Side-chain recognition of a BMC domain protein by a helical minibinder

A leucine in a surface loop marked the site, offering a greasy side chain amid polar neighbors. It belonged to the target, a bacterial BMC domain-containing protein, and the binder was a three-helix chain of 64 residues. All structures and binding effects described here were computed, not measured in a laboratory.

Target sequence: MIELTSIAKGIYATDMMIKAANIEVVSATPVCPGKYIAIIQGDVAAVESSINAGVRASEEYLVDSFILANVHPAVFPAITATTLPDGSGALGVMESFSMASMIMAADAALKTAEIQALELRLGSGLGGKAYFTFTGDVAAVNEAVEAGKVMAMEKGLLVDVAIMPSPAKKLWQALF

Starting binder: SPNYSDAEMIALVRRYLELKRRVLASGGGDEAALREHNEILRKIIRALASGRYVRIYLRVVRAN

Predicted complex (target, then binder):
């Protein structure tokens, strides 16, 4: 992933990343407030080459970049589309100031606990906030929150967490 | 590890998206569609673990 303060430079840097190696673009979009993100997937060597090209092309507009090896495959449906809950489990929410730390926390949670990823929303609000929503039984949701906290708190970027052991039916309908 | 053809993976992702639309249209009342949606989602996630099907997944999602 790369994050920039320029949309025009972000689009250009994305083109450079695509040309540098055989990678797939998971997301490449403007985010509020006036930032741009590009998320790619591929083999470790291809991703490294593409991110390096994107970082160079970003120049002074680069905010952040990171590489996550062997990301949990449930991250892709969560980023690209809202999955549907069955409405019978607990609901967990984690919020971070950093899109990078949110992806890392979501990956750790999915690898540690038996949860269903619902949304991984990136670029919410000022400073590029992000949130991750997930469902499972109460024990799994608690376990996922603890695993994700370790990753997010390491950078001091965790905003908040919420655990709803038995969410209202109307809440499921309003959110998903 | 799953071994889907490209056509099989396309069909799987399209069925997933169709079932999602059905469940939303029913306000969550179509329990059979939700069960099938969740079964197919698990198959898609297993397939995505290899990285082989990420391109096909993204193309189908973007087209719909």
């Amino acid at each position: 992933m790369i994050e920039l303060t320029s949309i025009a430079k972000g689009i250009y840097a994305t083109d450079m990343m695509i040309k540098a190696a055989n990678i797939e673009v998971v997301s490449a979009t403007p985010v509020c407030p006036g930032k741009y993100i590009a998320i790619i997937q591929g083999d470790v060597a291809a991703v490294e080459s593409s991110i390096n090209a994107g970082v160079r092309a970003s120049e002074e507009y680069l905010v952040d970049s990171f590489i996550l090896a062997n990301v949990h495959p449930a991250v892709f449906p969560a980023i690209t589309a809202t999955t549907l809950p069955d409405g019978s489990g607990a609901l967990g929410v984690m919020e971070s100031f950093s899109m990078a730390s949110m992806i890392m926390a979501a990956d750790a949670a999915l690898k540690t606990a038996e949860i269903q990823a619902l949304e991984l929303r990136l670029g919410s609000g000022l400073g590029g906030k992000a949130y991750f929503t997930f469902t499972g039984d109460v024990a799994a949701v608690n376990e996922a929150v603890e695993a994700g906290k370790v990753m997010a708190m390491e950078k001091g970027l965790l905003v908040d967490v919420a655990i709803m052991p038995s969410p209202a039916k109307k809440l499921w309908q309003a959110l998903f | 590890s799953p071994n889907y053809s490209d056509a099989e993976m396309i069909a799987l992702v399209r069925r997933y998206l169709e079932l999602k639309r059905r469940v939303l249209a029913s306000g969550g009342g179509d329990e059979a569609a939700l069960r099938e949606h969740n079964e197919i989602l698990r198959k898609i996630i297993r397939a995505l673990a290899s990285g082989r099907y990420v391109r096909i997944y993204l193309r189908v999602v973007r087209a719909n």

At the start, the binder's first two helices gathered around that leucine, target Leu84. The second also crossed the target's helical Pro73, Ala74 and Pro77, while the third reached its strand residues Glu24, Val26 and Gln41. Each variant carried substitutions in the binder and was compared with the running best.

1. With His37→Phe and Gly51→Glu, the binder was predicted to hold the target more firmly. In helix 2, histidine had touched target Leu84; the more hydrophobic phenylalanine covered target Thr83 too. In helix 3, Glu51 met target Gly42 and hydrogen-bonded to the backbone of target Asp43, despite their like charges. Binder Arg59 also gained a salt bridge to target Glu24. Either substitution could have helped, and both were carried forward.

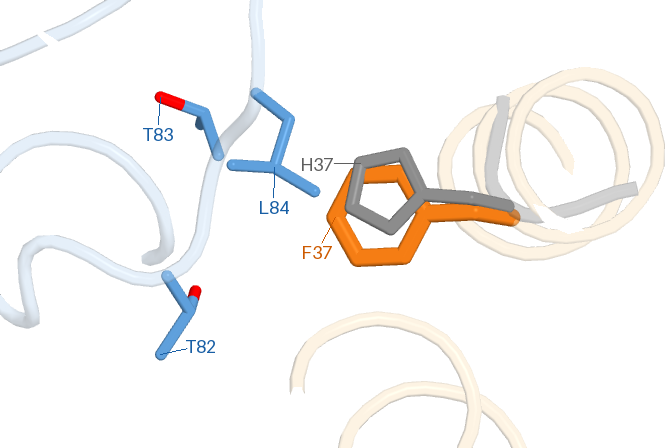
His37→Phe beside target Thr82, Thr83 and Leu84, with the old side chain gray, the new one orange and target residues blue. The close-ups each come from a single predicted structure, whose polar contacts are dashed; the text follows the consensus of the predictions, so the two can differ.

2. The pair Val23→Ile and Arg62→Lys was classed by prediction as affinity-reducing. Isoleucine in helix 1 met target Leu84 as valine had. Arg62 had lain against target Val25 and hydrogen-bonded to the backbone there and at Val26; lysine kept only the Val25 bond, perhaps because an amine cannot span acceptors as a guanidinium can. Neither was retained.

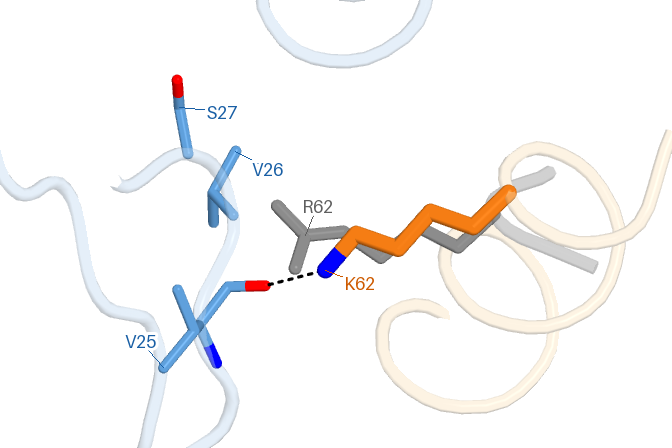
Arg62→Lys near target Val25, Val26 and Ser27.

3. The Val54→Ser, Arg62→Phe variant was expected to bind far less tightly than the running best, and yielded no reliable bound structure. Val54 had rested on target Gln41 and Phe76. Serine offered less nonpolar surface, and phenylalanine could not supply arginine's backbone hydrogen bonds, so either helix 3 change might have been responsible.

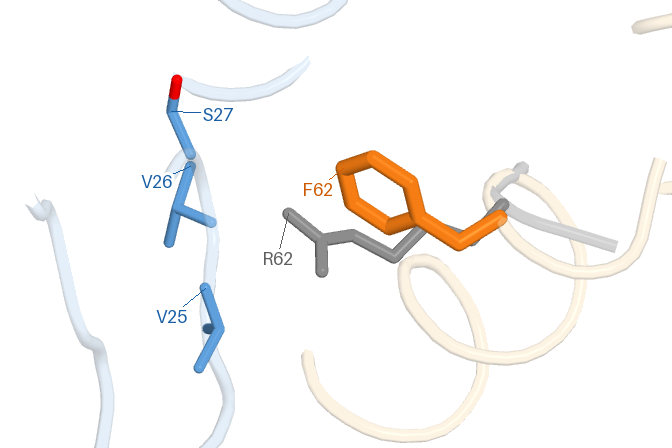
Arg62→Phe, superimposed on the earlier pose, near target Val25, Val26 and Ser27.

4. For Leu24→Arg with Leu41→Gln, the computed outcome was positive for binding. Arg24 in helix 1 only grazed target Leu84, on which leucine had packed. In helix 2, position 41 traded contact with target Pro77 for a hydrogen bond to the Leu84 backbone, while binder Asn38 and Arg42 engaged target Asp86. Polar contacts along the loop plausibly outweighed the lost packing, and this became the running best.

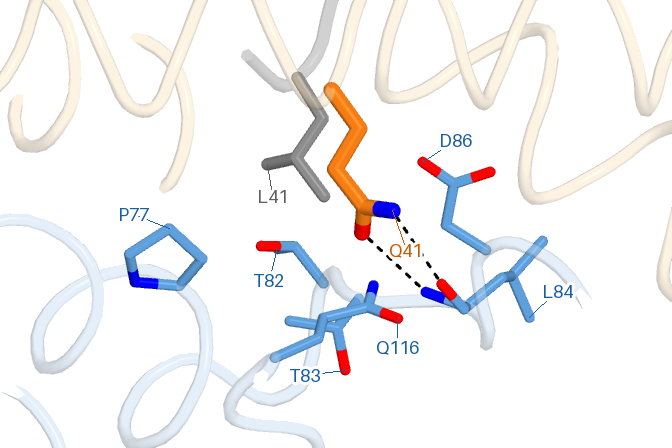
Leu41→Gln among target Pro77, Thr83, Leu84 and Asp86.

5. With Leu48→Val and Val54→His, the modelled binder held the target far less firmly, and its placement became uncertain. Leu48 in helix 2 had covered target Pro73, Phe76 and Pro77, with Val54 sharing Phe76. A shorter side chain beside a larger, more polar one probably fitted this hydrophobic patch poorly. Both were discarded.

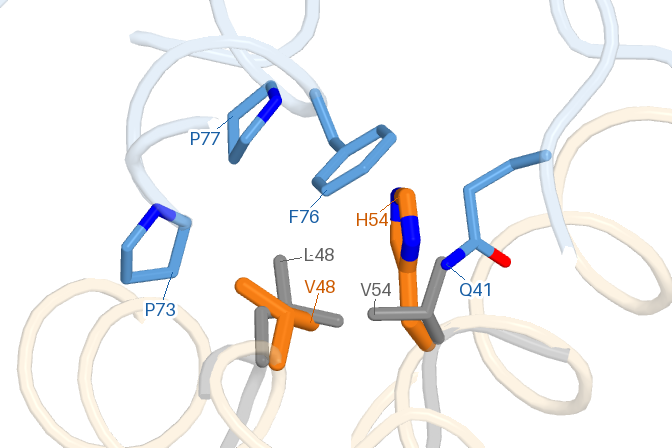
Leu48→Val and Val54→His, superimposed on the earlier pose, near target Gln41, Pro73, Phe76 and Pro77.

6. Tyr57→Arg with Leu58→Tyr was predicted to be strongly affinity-reducing, leaving no trustworthy complex. In helix 3, Tyr57 had lain on target Phe76 and Pro77 and hydrogen-bonded to target Thr80 and Thr82; Leu58 had covered target Val26. Charge in place of the ring, or bulk in place of the leucine, could have disrupted this face.

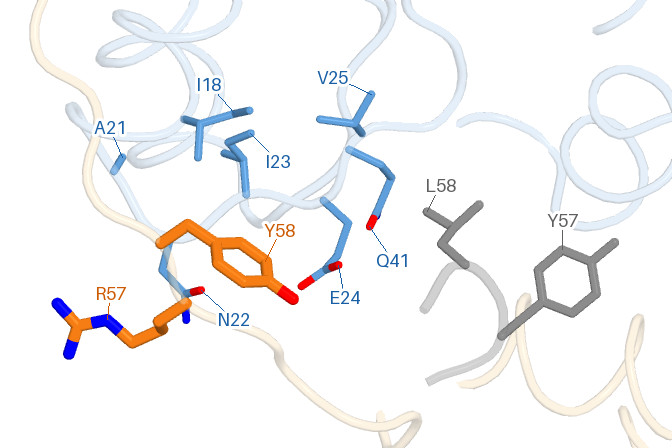
Tyr57→Arg and Leu58→Tyr, superimposed on the earlier pose, with target Glu24, Val25 and Gln41.

7. The Glu51→Phe, Arg55→Trp variant was expected to bind much less tightly, and could not be placed with confidence. Glu51 had touched target Gly42, while Arg55 had formed a salt bridge with target Glu24 and a hydrogen bond to the target's Asn22 backbone. Large aromatics probably suited this polar edge badly, and tryptophan could not replace the ion pair.

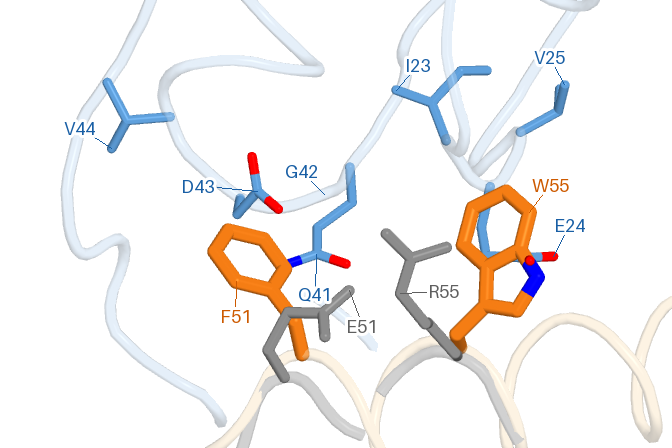
Glu51→Phe and Arg55→Trp, superimposed on the earlier pose, near target Glu24, Gly42 and Asp43.

8. For Gln41→Leu with Tyr57→Phe, the calculation came out negative for binding. Leucine regained target Pro77 but lost the bond to the Leu84 backbone, and binder Asn38 and Arg42 released target Asp86, undoing the loop contacts gained in variant 4. Phe57 kept the ring packing but lost the hydrogen bonds to both target threonines. The running best stood.

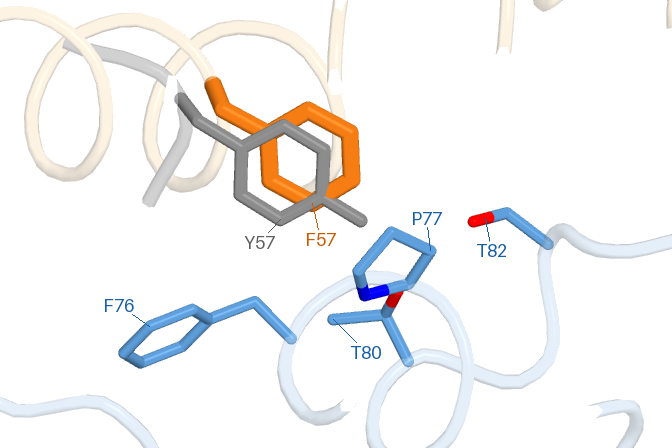
Tyr57→Phe beside target Phe76, Pro77, Thr80 and Thr82.

9. With Tyr16→Leu, Asn38→Gln and Tyr57→Phe, the binder was predicted to hold the target more firmly. In helix 1, Leu16 gave up tyrosine's hydrogen bonds to target Thr82, against which Phe57 now packed. The longer Gln38 left target Asp86 and hydrogen-bonded to the target's Leu84 backbone and Gln116. Binder Gln41 lost its Leu84 bond and Arg42 its salt bridge, but Val23 and Leu34 gained packing. All three substitutions were kept. The hydroxyl at 57 thus appeared dispensable here, suggesting that losing binder Gln41 had hurt variant 8.

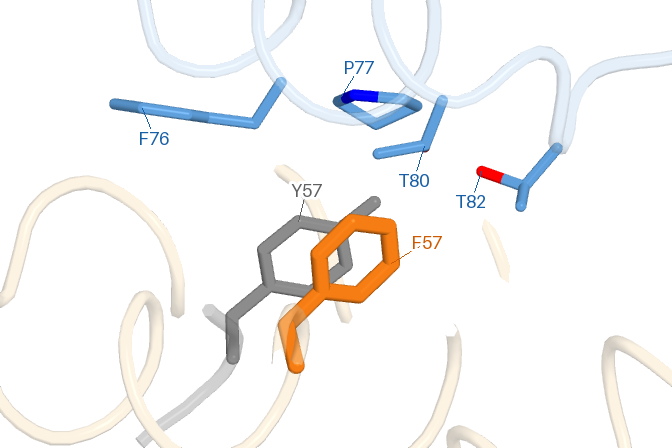
Tyr57→Phe with target Phe76, Pro77, Thr80 and Thr82.

10. Met9→Phe with Glu18→Arg was classed as affinity-neutral in the model. Neither helix 1 position made lasting contact with the target, before or after. A salt bridge appeared between binder Arg62 and target Glu24 without evident benefit, and the running best was unchanged.

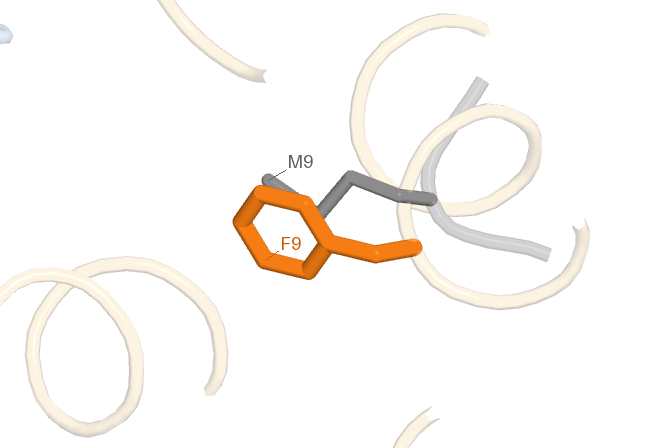
Met9→Phe, with no target residue close enough to be drawn.

11. The Gln38→Asn, Gln41→Lys, Glu51→Asp variant was expected to bind far less tightly. Asn38 fell short of glutamine's bonds to target Leu84 and Gln116. Lys41 reached Gln116 but abandoned the contacts that binder Gln41 had by then with target Pro77 and the Thr82 backbone. Asp51 exchanged target Gly42 for a hydrogen bond to target Gln41. Losing the bonds to the loop backbone was a plausible cause, though no substitution was isolated.

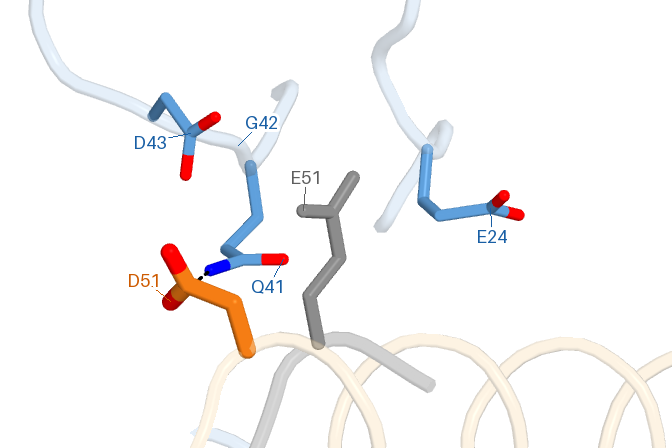
Glu51→Asp near target Glu24, Gln41, Gly42 and Asp43.

12. For Met9→Phe with Ala63→Gln, the computed outcome was flat for binding. Position 63, at the end of helix 3, stayed clear of the target, as did position 9. Binder Gln38 picked up contact with target Asp86 to little effect, and neither substitution was adopted.

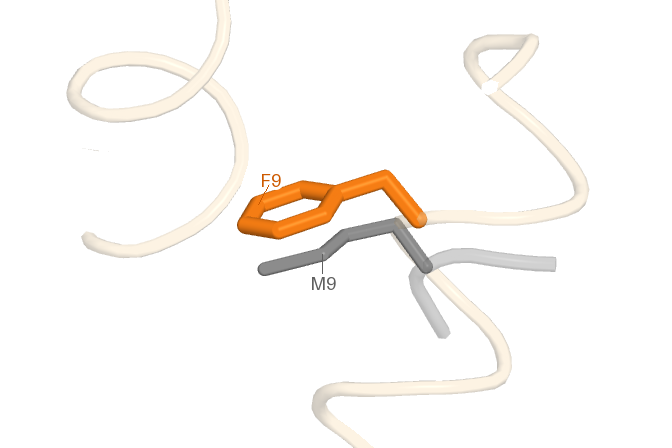
Met9→Phe, with no target residue in drawing range.

13. With Phe37→Trp and Leu58→Glu, the predicted hold on the target was far weaker, and no dependable binding arrangement emerged. Tryptophan may have been too large for phenylalanine's place against target Thr83 and Leu84. Glutamate, meanwhile, put a charge where leucine had covered the nonpolar target Val26. Either could have sufficed.

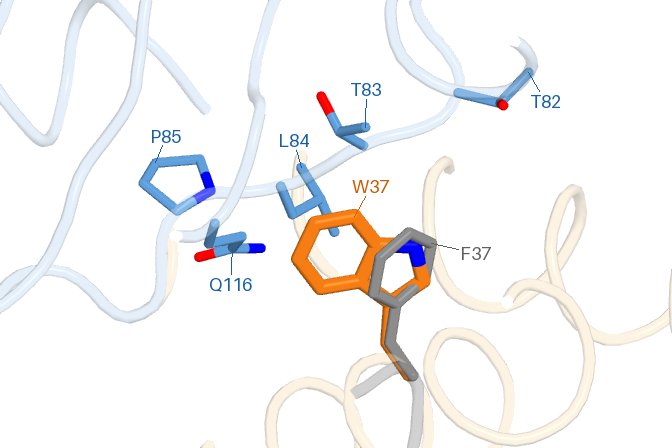
Phe37→Trp, superimposed on the earlier pose, near target Thr83, Leu84 and Pro85.

14. Leu17→Gly with Leu48→Phe was predicted to be affinity-reducing. Glycine removed the contact of helix 1 with target Thr82 at this position and may have loosened the helix. Phe48 added target Phe76 to leucine's contacts with Pro73 and Pro77, but broader packing did not rescue the pair, and both were dropped.

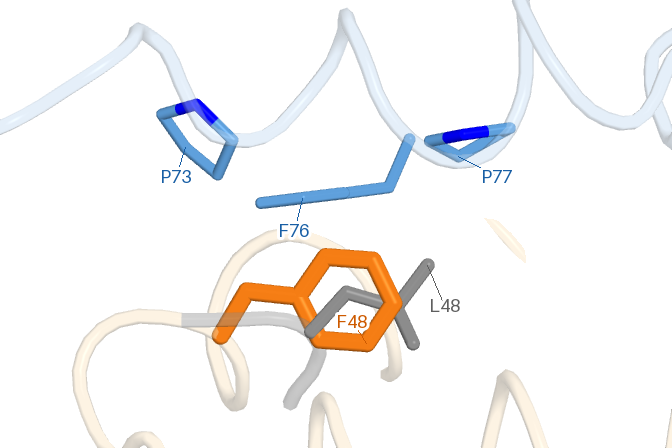
Leu48→Phe against target Pro73, Phe76 and Pro77.

15. The Gly27→Ala, Phe37→Asp variant was expected to bind much less tightly. Ala27, in the loop after helix 1, gained a backbone hydrogen bond to target Gln173. Asp37 lost target Thr83 and set a carboxylate against target Leu84, while binder Leu34 let go of target Leu84 and Phe176, and Val23 of Phe176. Disruption of this hydrophobic cluster seemed the likeliest explanation.

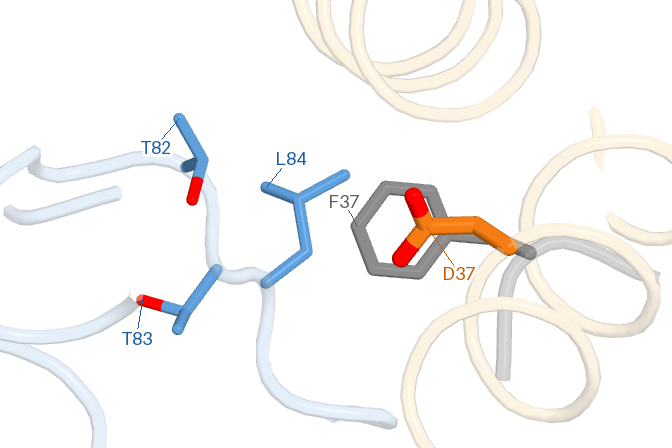
Phe37→Asp beside target Thr82, Thr83 and Leu84.

16. For Glu51→Gln with Leu58→Met, the modelled result was essentially flat for binding. Gln51 kept target Gly42 and hydrogen-bonded to the Asp43 backbone without a competing charge. Met58 kept target Val26 and reached target Thr80. Both roughly preserved size and polarity, which probably explained the tolerance; neither was carried forward.

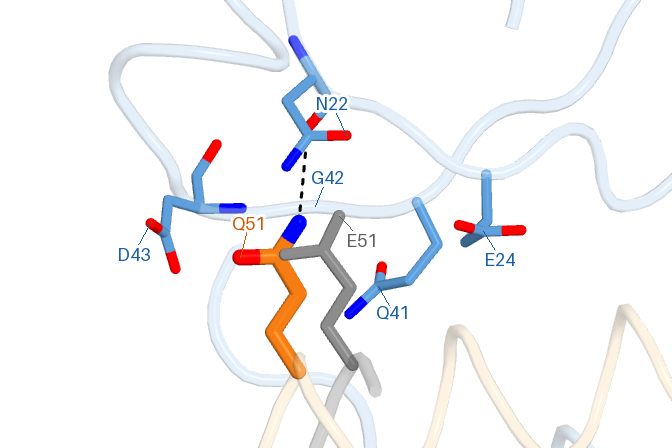
Glu51→Gln near target Gln41, Gly42 and Asp43.

17. With Val23→Gln and Arg24→Gln, the binder was predicted to hold the target about as firmly. Gln23 still touched target Leu84, but both positions lost target Phe176, as did binder Leu34. That contact therefore seemed peripheral, and the running best stayed in place.

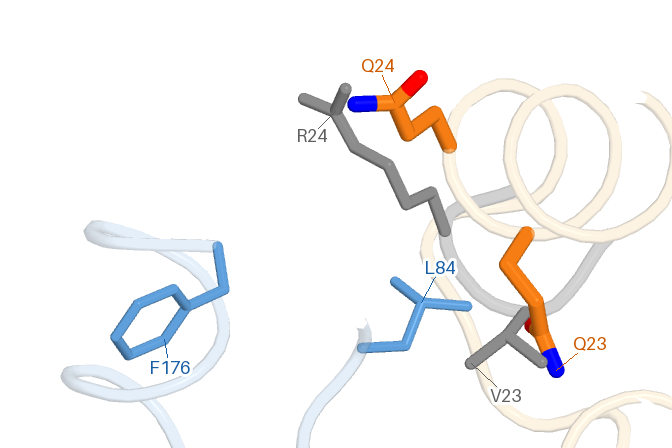
Val23→Gln and Arg24→Gln beside target Leu84 and Phe176.

The best design overall was variant 9, with a confidently modelled interface and far better predicted binding than the start. It combined Tyr16→Leu, Leu24→Arg, His37→Phe, Asn38→Gln, Leu41→Gln, Gly51→Glu and Tyr57→Phe.

Final binder: SPNYSDAEMIALVRRLLELKRRVRASGGGDEAALREFQEIQRKIIRALASERYVRIFLRVVRAN

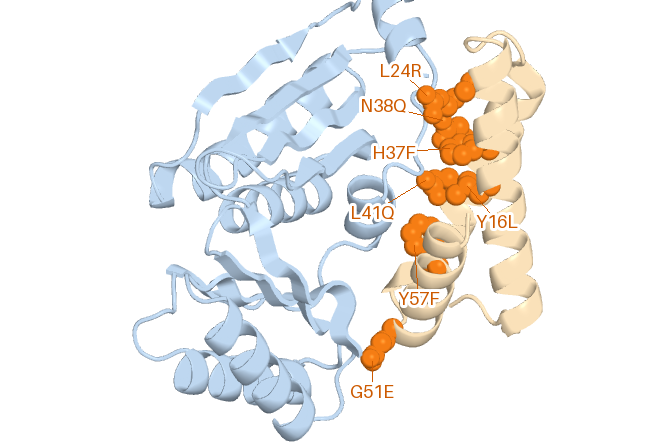
The final complex, with the target pale blue, the binder pale orange and side chains that differ from the start as orange spheres.

Because substitutions always came in groups, preferences at single positions remained inferences. Around target Leu84, the predictions favored nonpolar cover from binder Leu34 and Phe37, with glutamines at binder positions 38 and 41 to hydrogen-bond to the loop backbone. Over target Pro73, Phe76 and Pro77 they favored Leu48, Val54 and an aromatic ring at 57, with Leu17 on nearby target Thr82. Along the target's strands they favored leucine or methionine at 58, glutamate or glutamine at 51, arginine at 55 opposite target Glu24, and arginine at 62.

The changes to avoid, on the same predictions, were charge at binder positions 37, 57 or 58, smaller side chains at 17, 38, 48 or 54, and bulky aromatics at 51, 55, 58 or 62, as well as tryptophan at 37. Binder positions 9, 18 and 63 lay off the interface and tolerated change, as did 23 and 24 at its rim when both became glutamine.